# Mutating a minibinder against a Bacteroidales CXXX repeat peptide modification system protein

Target sequence: MRKKVGQVSESEKLQIQQLFERRNGLAELAKIVTADNDELYNKLVKDMGETSSKFQQWWDDTSSKYNWESSQNGHWEIDFNTNNIYLVTEE

Starting minibinder, 68 residues: MEKFMEVLIKLMFSPMPPTEEEIEEIAELAVKNERALEALKIIIEAYKEELPELYERLKEVLERYENQ

Computed backbone of the complex, before any changes:
Amino acid sequence: MRKKVGQVSESEKLQIQQLFERRNGLAELAKIVTADNDELYNKLVKDMGETSSKFQQWWDDTSSKYNWESSQNGHWEIDFNTNNIYLVTEE
Amino acid sequence: MEKFMEVLIKLMFSPMPPTEEEIEEIAELAVKNERALEALKIIIEAYKEELPELYERLKEVLERYENQ
């Protein structure tokens, strides 16, 4: 089930869109980084942590600002074409 | 290590706050591998300034698993 619960500004959408793009790049790098390159591994992990911090802060800030519905059995998604926020539940 | 990284990425990039079960799972996986433990400690520190409650909770749980 997918239920519209909010909408964000264009500025807010652009912020999280950049973080999604960075997450996707870091996730691809994580598939190919070998354990025998400690320096590269540590840089990747640090970048993932910094990106994650900004990613989670964005969701915390916007959900608090707009106070949209949440569910223990669901998760939020954003539609980048409409800026809508959806609550997705299994049922 | 592969399982650790899978669980870690899910935890880090969820729109929802991590559940206590997710925090327990990542701490348990981290203490089984020195590279995983090192990685989790680096990531926990990245939360210190912007996500201090998550930082403290992850630190507390990880310390408990390290002492087992």

The site is mostly helical, centred on the target's stretch from Tyr41 to Asp60. Binder helix 1 lies against target Met48, Ser52 and Phe55, and the following loop reaches target Trp59, His75 and Trp76. Binder helix 3 and the loop after it run from target Ala35 to Gln57.

All structures and mutation effects here are computed, not measured. Each variant is compared with the template, meaning the best design so far, and mutations are always in the binder.

## Tyr47→Phe + Leu51→Lys

With this pair in place, the binder is predicted to fall far short of the template. Phe47 in helix 3 still touches target Ser52 and Ser53 but lacks the hydroxyl that bonded to Ser52. Lys51, in the next loop, trades contact with target Ser53 and Gln57 for a salt bridge to Asp60. Either loss could be responsible.

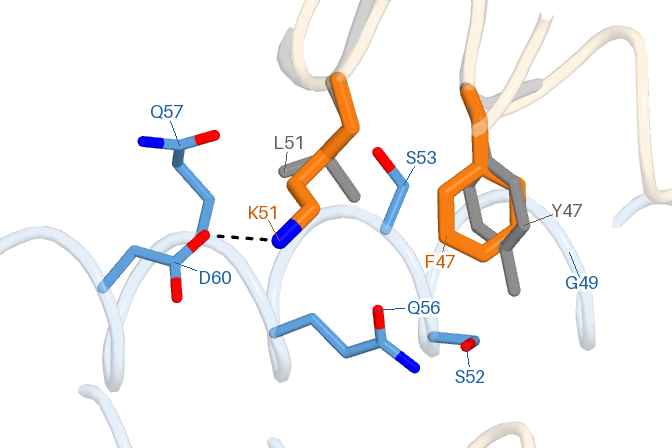
Tyr47→Phe + Leu51→Lys near target Ser52, Gln56 and Asp60, with old side chains gray, new ones orange and target residues blue. The close-ups each come from a single predicted structure, whose polar contacts are dashed; only those that persist from model to model count as bonds in the text.

## Ser14→Pro + Ile43→Leu

When these enter the template, predicted binding declines sharply. Loop residue Ser14 only grazes the target, while Ile43 in helix 3 rests on target Val45 and Gly49. The variant cannot be placed reliably, so a constrained loop and a poorly fitting leucine are both just guesses.

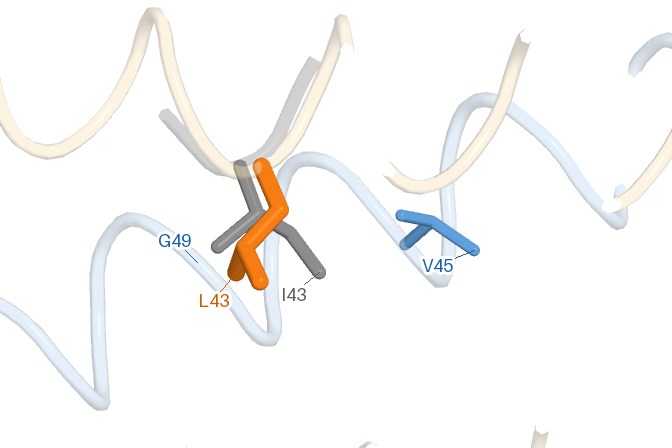
Ile43→Leu beside target Val45 and Gly49.

## Leu11→Ile + Pro15→Asp

With both installed, expect a far inferior binder. In the template, Leu11 makes a backbone hydrogen bond to target Gln56, and Pro15 sits against target Trp59 and Trp76. No dependable binding mode emerges afterwards. A carboxylate plausibly suits those aromatic rings poorly, though Ile11 may contribute.

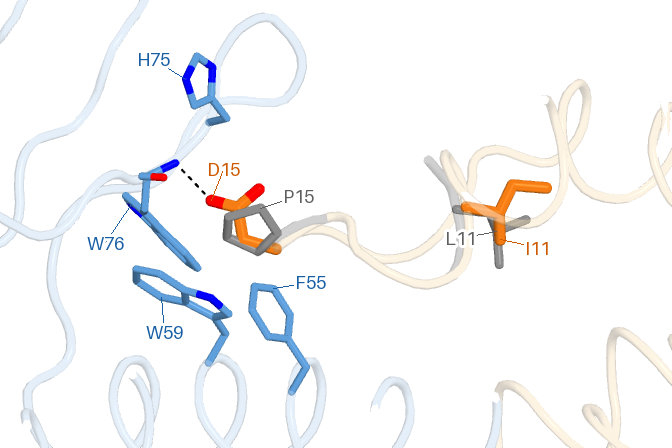
Leu11→Ile + Pro15→Asp with target Phe55, Trp59 and Trp76.

## Tyr47→Ile

This mutation is predicted to impair binding severely. Tyrosine lies over target Ser52 and Ser53 and hydrogen-bonds to the former, whereas isoleucine hardly reaches the surface. Binder Met12 also loses contact with target Met48. Such small target side chains probably need a partner with more reach.

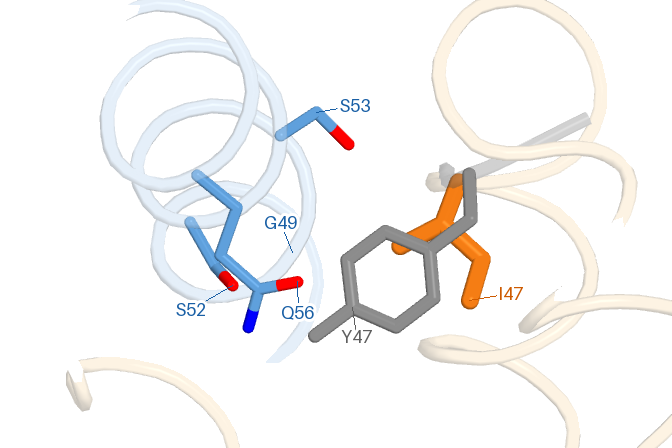
Tyr47→Ile facing target Gly49, Ser52 and Ser53.

## Phe13→Lys

With lysine here in helix 1, the modelled binder underperforms the template. Phe13 touches target Arg23, Thr51, Ser52 and Phe55; Lys13 keeps only Arg23, adding a backbone hydrogen bond there. Neighbouring Met12 also lets go of target Ser52. The ring likely fills this spot better than a flexible cation placed beside an arginine.

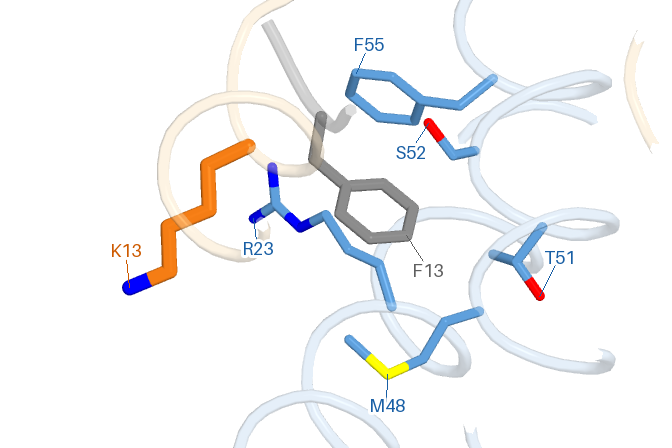
Phe13→Lys among target Arg23, Thr51, Ser52 and Phe55.

## Met12→Asn + Ala39→Ile

When this pair is introduced, computed binding drops steeply. Met12 covers target Met48 and Ser52, and Ala39 in helix 3 sits against target Tyr41 and Val45. The new complex is too uncertain to read. Asparagine may remove hydrophobic contact, or isoleucine may crowd a close approach.

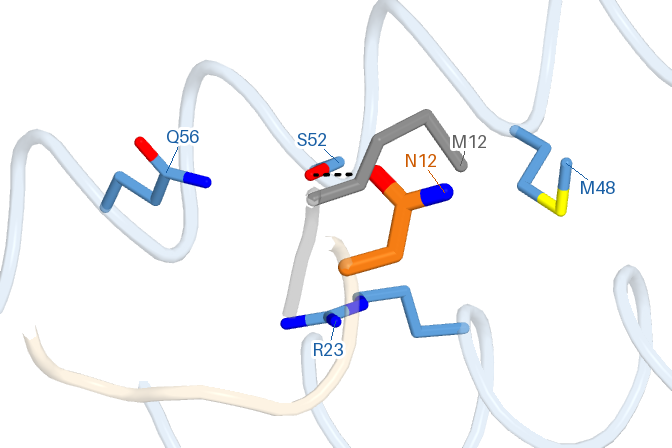
Met12→Asn near target Met48, Ser52 and Gln56.

## Ile43→Phe

With phenylalanine installed, the prediction is a roughly equivalent binder, and the template stays. The ring keeps target Val45 and Gly49 and adds Met48 and Ser52. However, binder Met12 loses its backbone hydrogen bonds to the target and Ile9 leaves target Met48, so gains and losses may cancel.

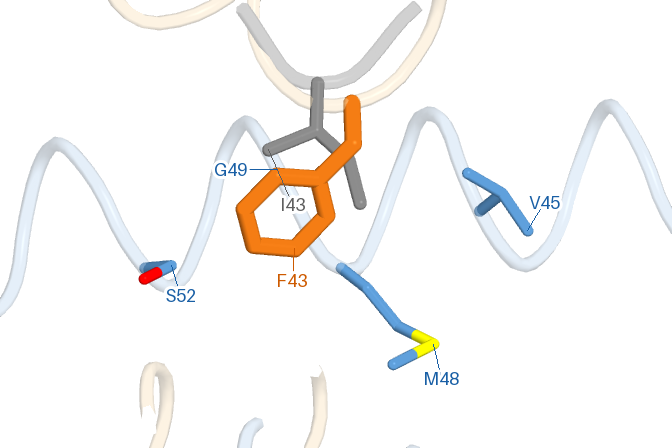
Ile43→Phe against target Val45, Met48, Gly49 and Ser52.

## Pro15→Val + Glu38→Val

Together these are expected to weaken binding greatly. Pro15 contacts target Trp59 and Trp76, while Glu38 in helix 3 only brushes target Asn42. The variant has no trustworthy placement. Losing proline's rigid ring is a reasonable suspect, but it is not tested alone.

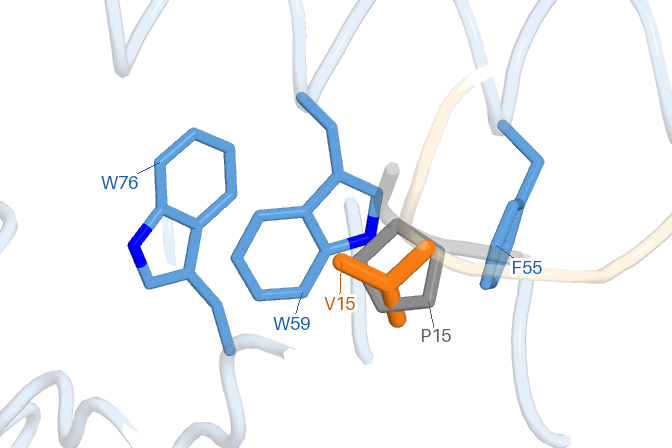
Pro15→Val beside target Phe55, Trp59 and Trp76.

## Met16→Ile + Ile42→Thr

With these in place, the binder trails the template badly in the prediction. Loop residue 16 keeps target Trp76 but loses His75, and residue 42 in helix 3 keeps target Val45 and Lys46 but loses Asn42. Binder Met12 also loses its hold on target Met48 and Gln56. Shorter side chains seem to thin two separate patches at once.

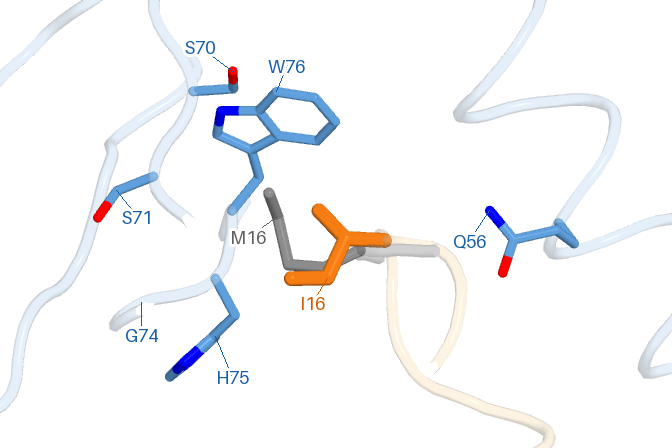
Met16→Ile near target His75 and Trp76.

## Ala39→Val + Tyr47→Leu

When both go in, predicted binding falls a long way, leaving no reliable structure to inspect. Leucine cannot reproduce the tyrosine's hydrogen bond to target Ser52, consistent with the earlier replacements at 47. Valine may also be too bulky against target Tyr41 and Val45.

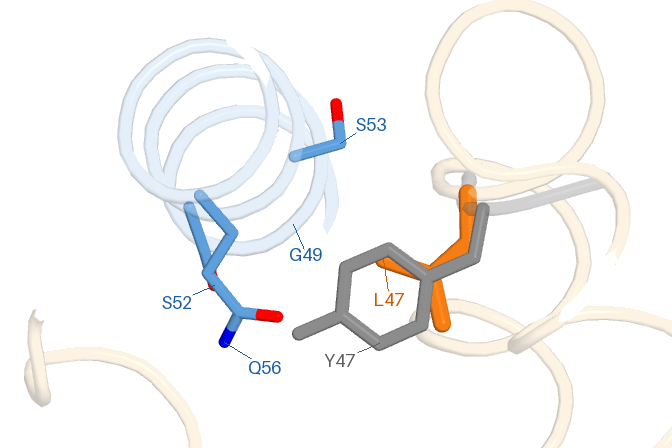
Tyr47→Leu facing target Ser52, Ser53 and Gln56.

## Arg35→Lys + Glu50→Leu

With this pair installed, the binder is predicted to be superior, and it becomes the template. The mutations sit at opposite ends of helix 3. Lys35 retains the salt bridge to target Asp38, though not arginine's hydrogen bond to the target's Ala35 backbone. Binder Glu50 scarcely met the target, whereas Leu50 lies against target Ser53, Lys54 and Gln57. Leucine can cover the carbon portions of those polar side chains, an appealing explanation, although neither mutation is isolated.

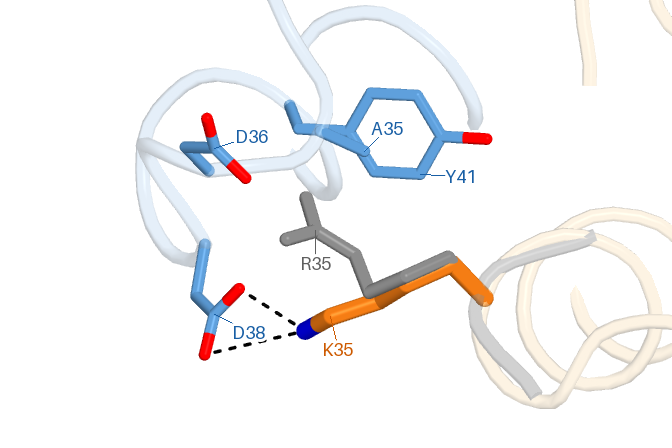
Arg35→Lys near target Ala35, Asp38 and Tyr41.

## Ser14→Ile

This mutation impairs modelled binding. Ile14 gains a backbone hydrogen bond to target Gln56, which serine only skimmed, but binder Leu11 loses its own bond to that residue. That exchange does not clearly explain the decline.

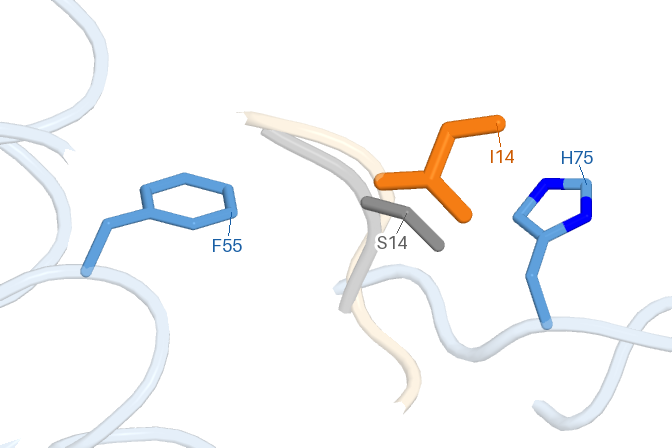
Ser14→Ile with target Phe55 and His75.

## Met12→Leu + Ala46→Ser

With these in place, the binder is predicted to outbind the template, so both carry forward. Leu12 preserves methionine's contacts with target Met48, Ser52 and Gln56. Ser46 in helix 3 gives up alanine's contact with target Glu50 but hydrogen-bonds to the backbone of target Gly49 and gains a backbone bond to Ser53. Glycine leaves the target's main chain accessible, which may suit a small hydroxyl. A better fit from leucine could matter too.

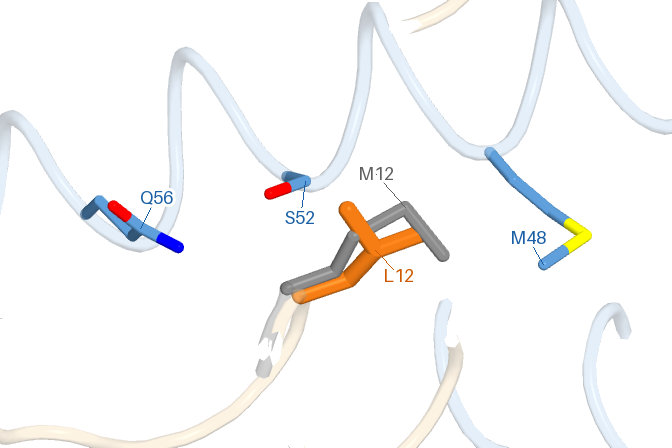
Met12→Leu against target Met48, Ser52 and Gln56.

## Ser46→Thr

When threonine is introduced, predicted binding holds about steady, and the template keeps serine. Thr46 retains the bond to target Gly49 and adds contact with target Lys46 and Glu50, but loses the backbone bond to Ser53. It looks like an even trade.

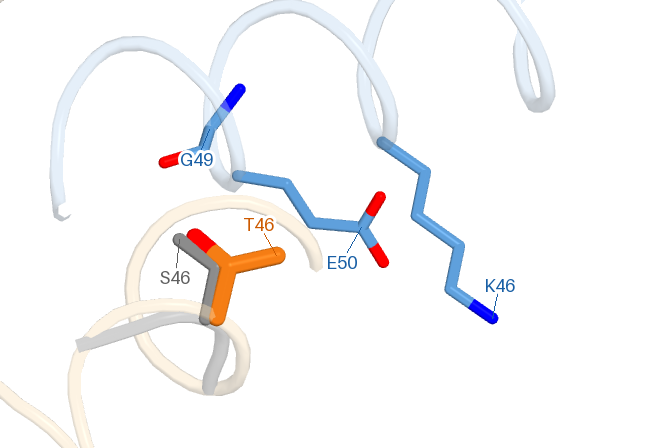
Ser46→Thr beside target Lys46, Gly49 and Glu50.

## Lys35→Ile + Leu51→Thr

With both installed, a much poorer binder is expected, and its position on the target is unresolved. Isoleucine cannot form a salt bridge with target Asp38, and threonine offers less surface than leucine to target Ser53, Gln56 and Gln57. Either could account for the drop.

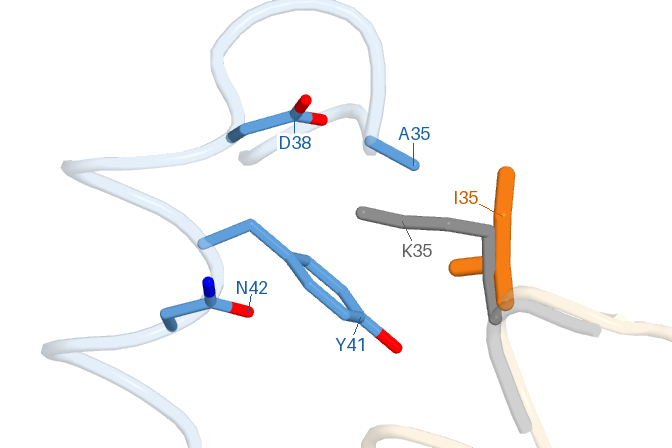
Lys35→Ile near target Ala35, Asp38 and Tyr41.

## Leu51→Trp

This mutation is predicted to weaken binding. Tryptophan keeps leucine's partners, hydrogen-bonds to target Ser53 and reaches Asp60. Meanwhile Leu11 loses its bond to target Gln56, Tyr47 its packing against target Ser52, and Leu50 its contact with target Lys54. The large ring apparently gains at its neighbours' expense.

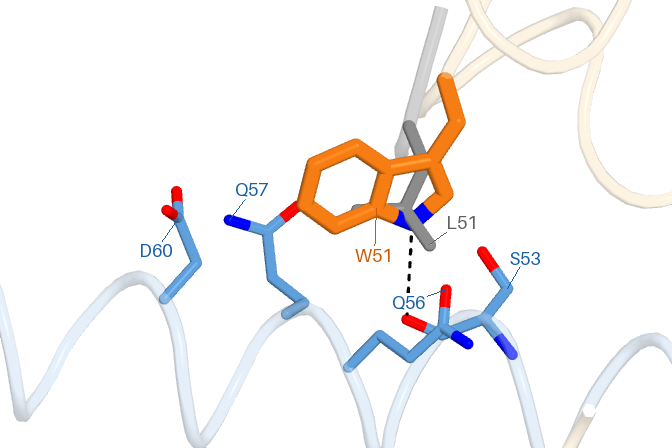
Leu51→Trp over target Ser53, Gln56, Gln57 and Asp60.

## Ile9→Trp

With tryptophan here in helix 1, the modelled binder outbinds the template, and the mutation is kept. Ile9 touches target Ala27 and Met48 in the template; Trp9 holds both and extends to target Arg23 and Leu26. Binder Tyr47 gains a hydrogen bond to target Gln56, while Ser46 loses its bond to target Gly49. The broad ring probably covers nonpolar surface that isoleucine cannot reach.

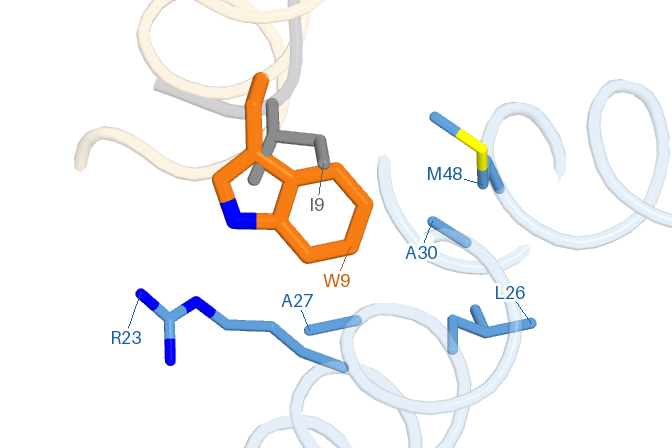
Ile9→Trp among target Arg23, Leu26, Ala27 and Met48.

## Ile9→Trp + Met12→Leu + Arg35→Lys + Ala46→Ser + Glu50→Leu

The best design combines these mutations. It is predicted to bind far better than the start, with a confidently modelled interface.

Final sequence: MEKFMEVLWKLLFSPMPPTEEEIEEIAELAVKNEKALEALKIIIESYKELLPELYERLKEVLERYENQ

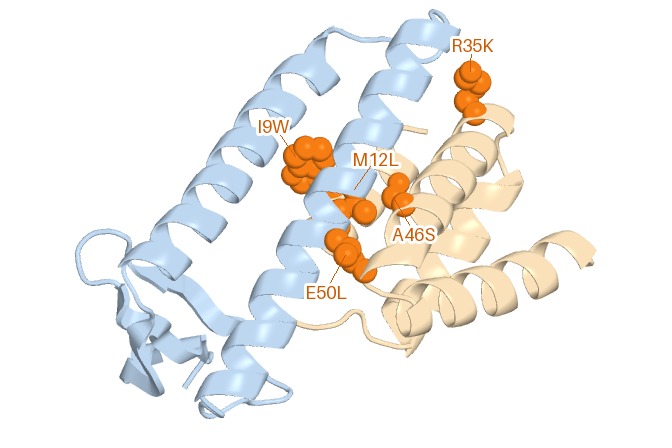
The final complex, with the target pale blue, the binder pale orange and side chains that differ from the start as orange spheres.

## What this target wants

On binder helix 1 and its loop, the predictions favor hydrophobic coverage: tryptophan at 9 toward target Leu26 and Ala27, leucine at 12 on target Met48, and phenylalanine at 13 by target Phe55. Pro15 and Met16 cover the patch around target Trp76 and look worth keeping, although they are only changed in pairs with other mutations.

Along helix 3, they favor a positive charge at 35 for target Asp38, alanine at 39, and hydrophobic residues at 42 and 43 around target Val45. Serine or threonine fits at 46 opposite target Gly49, tyrosine at 47 bonds to target Ser52, and leucines at 50 and 51 cover target Ser53 and Gln57.

They argue against lysine at 13, isoleucine at 14, an aliphatic residue at 47 and tryptophan at 51. Extra bulk seems to pay where it reaches fresh target surface and leaves most neighbouring contacts intact.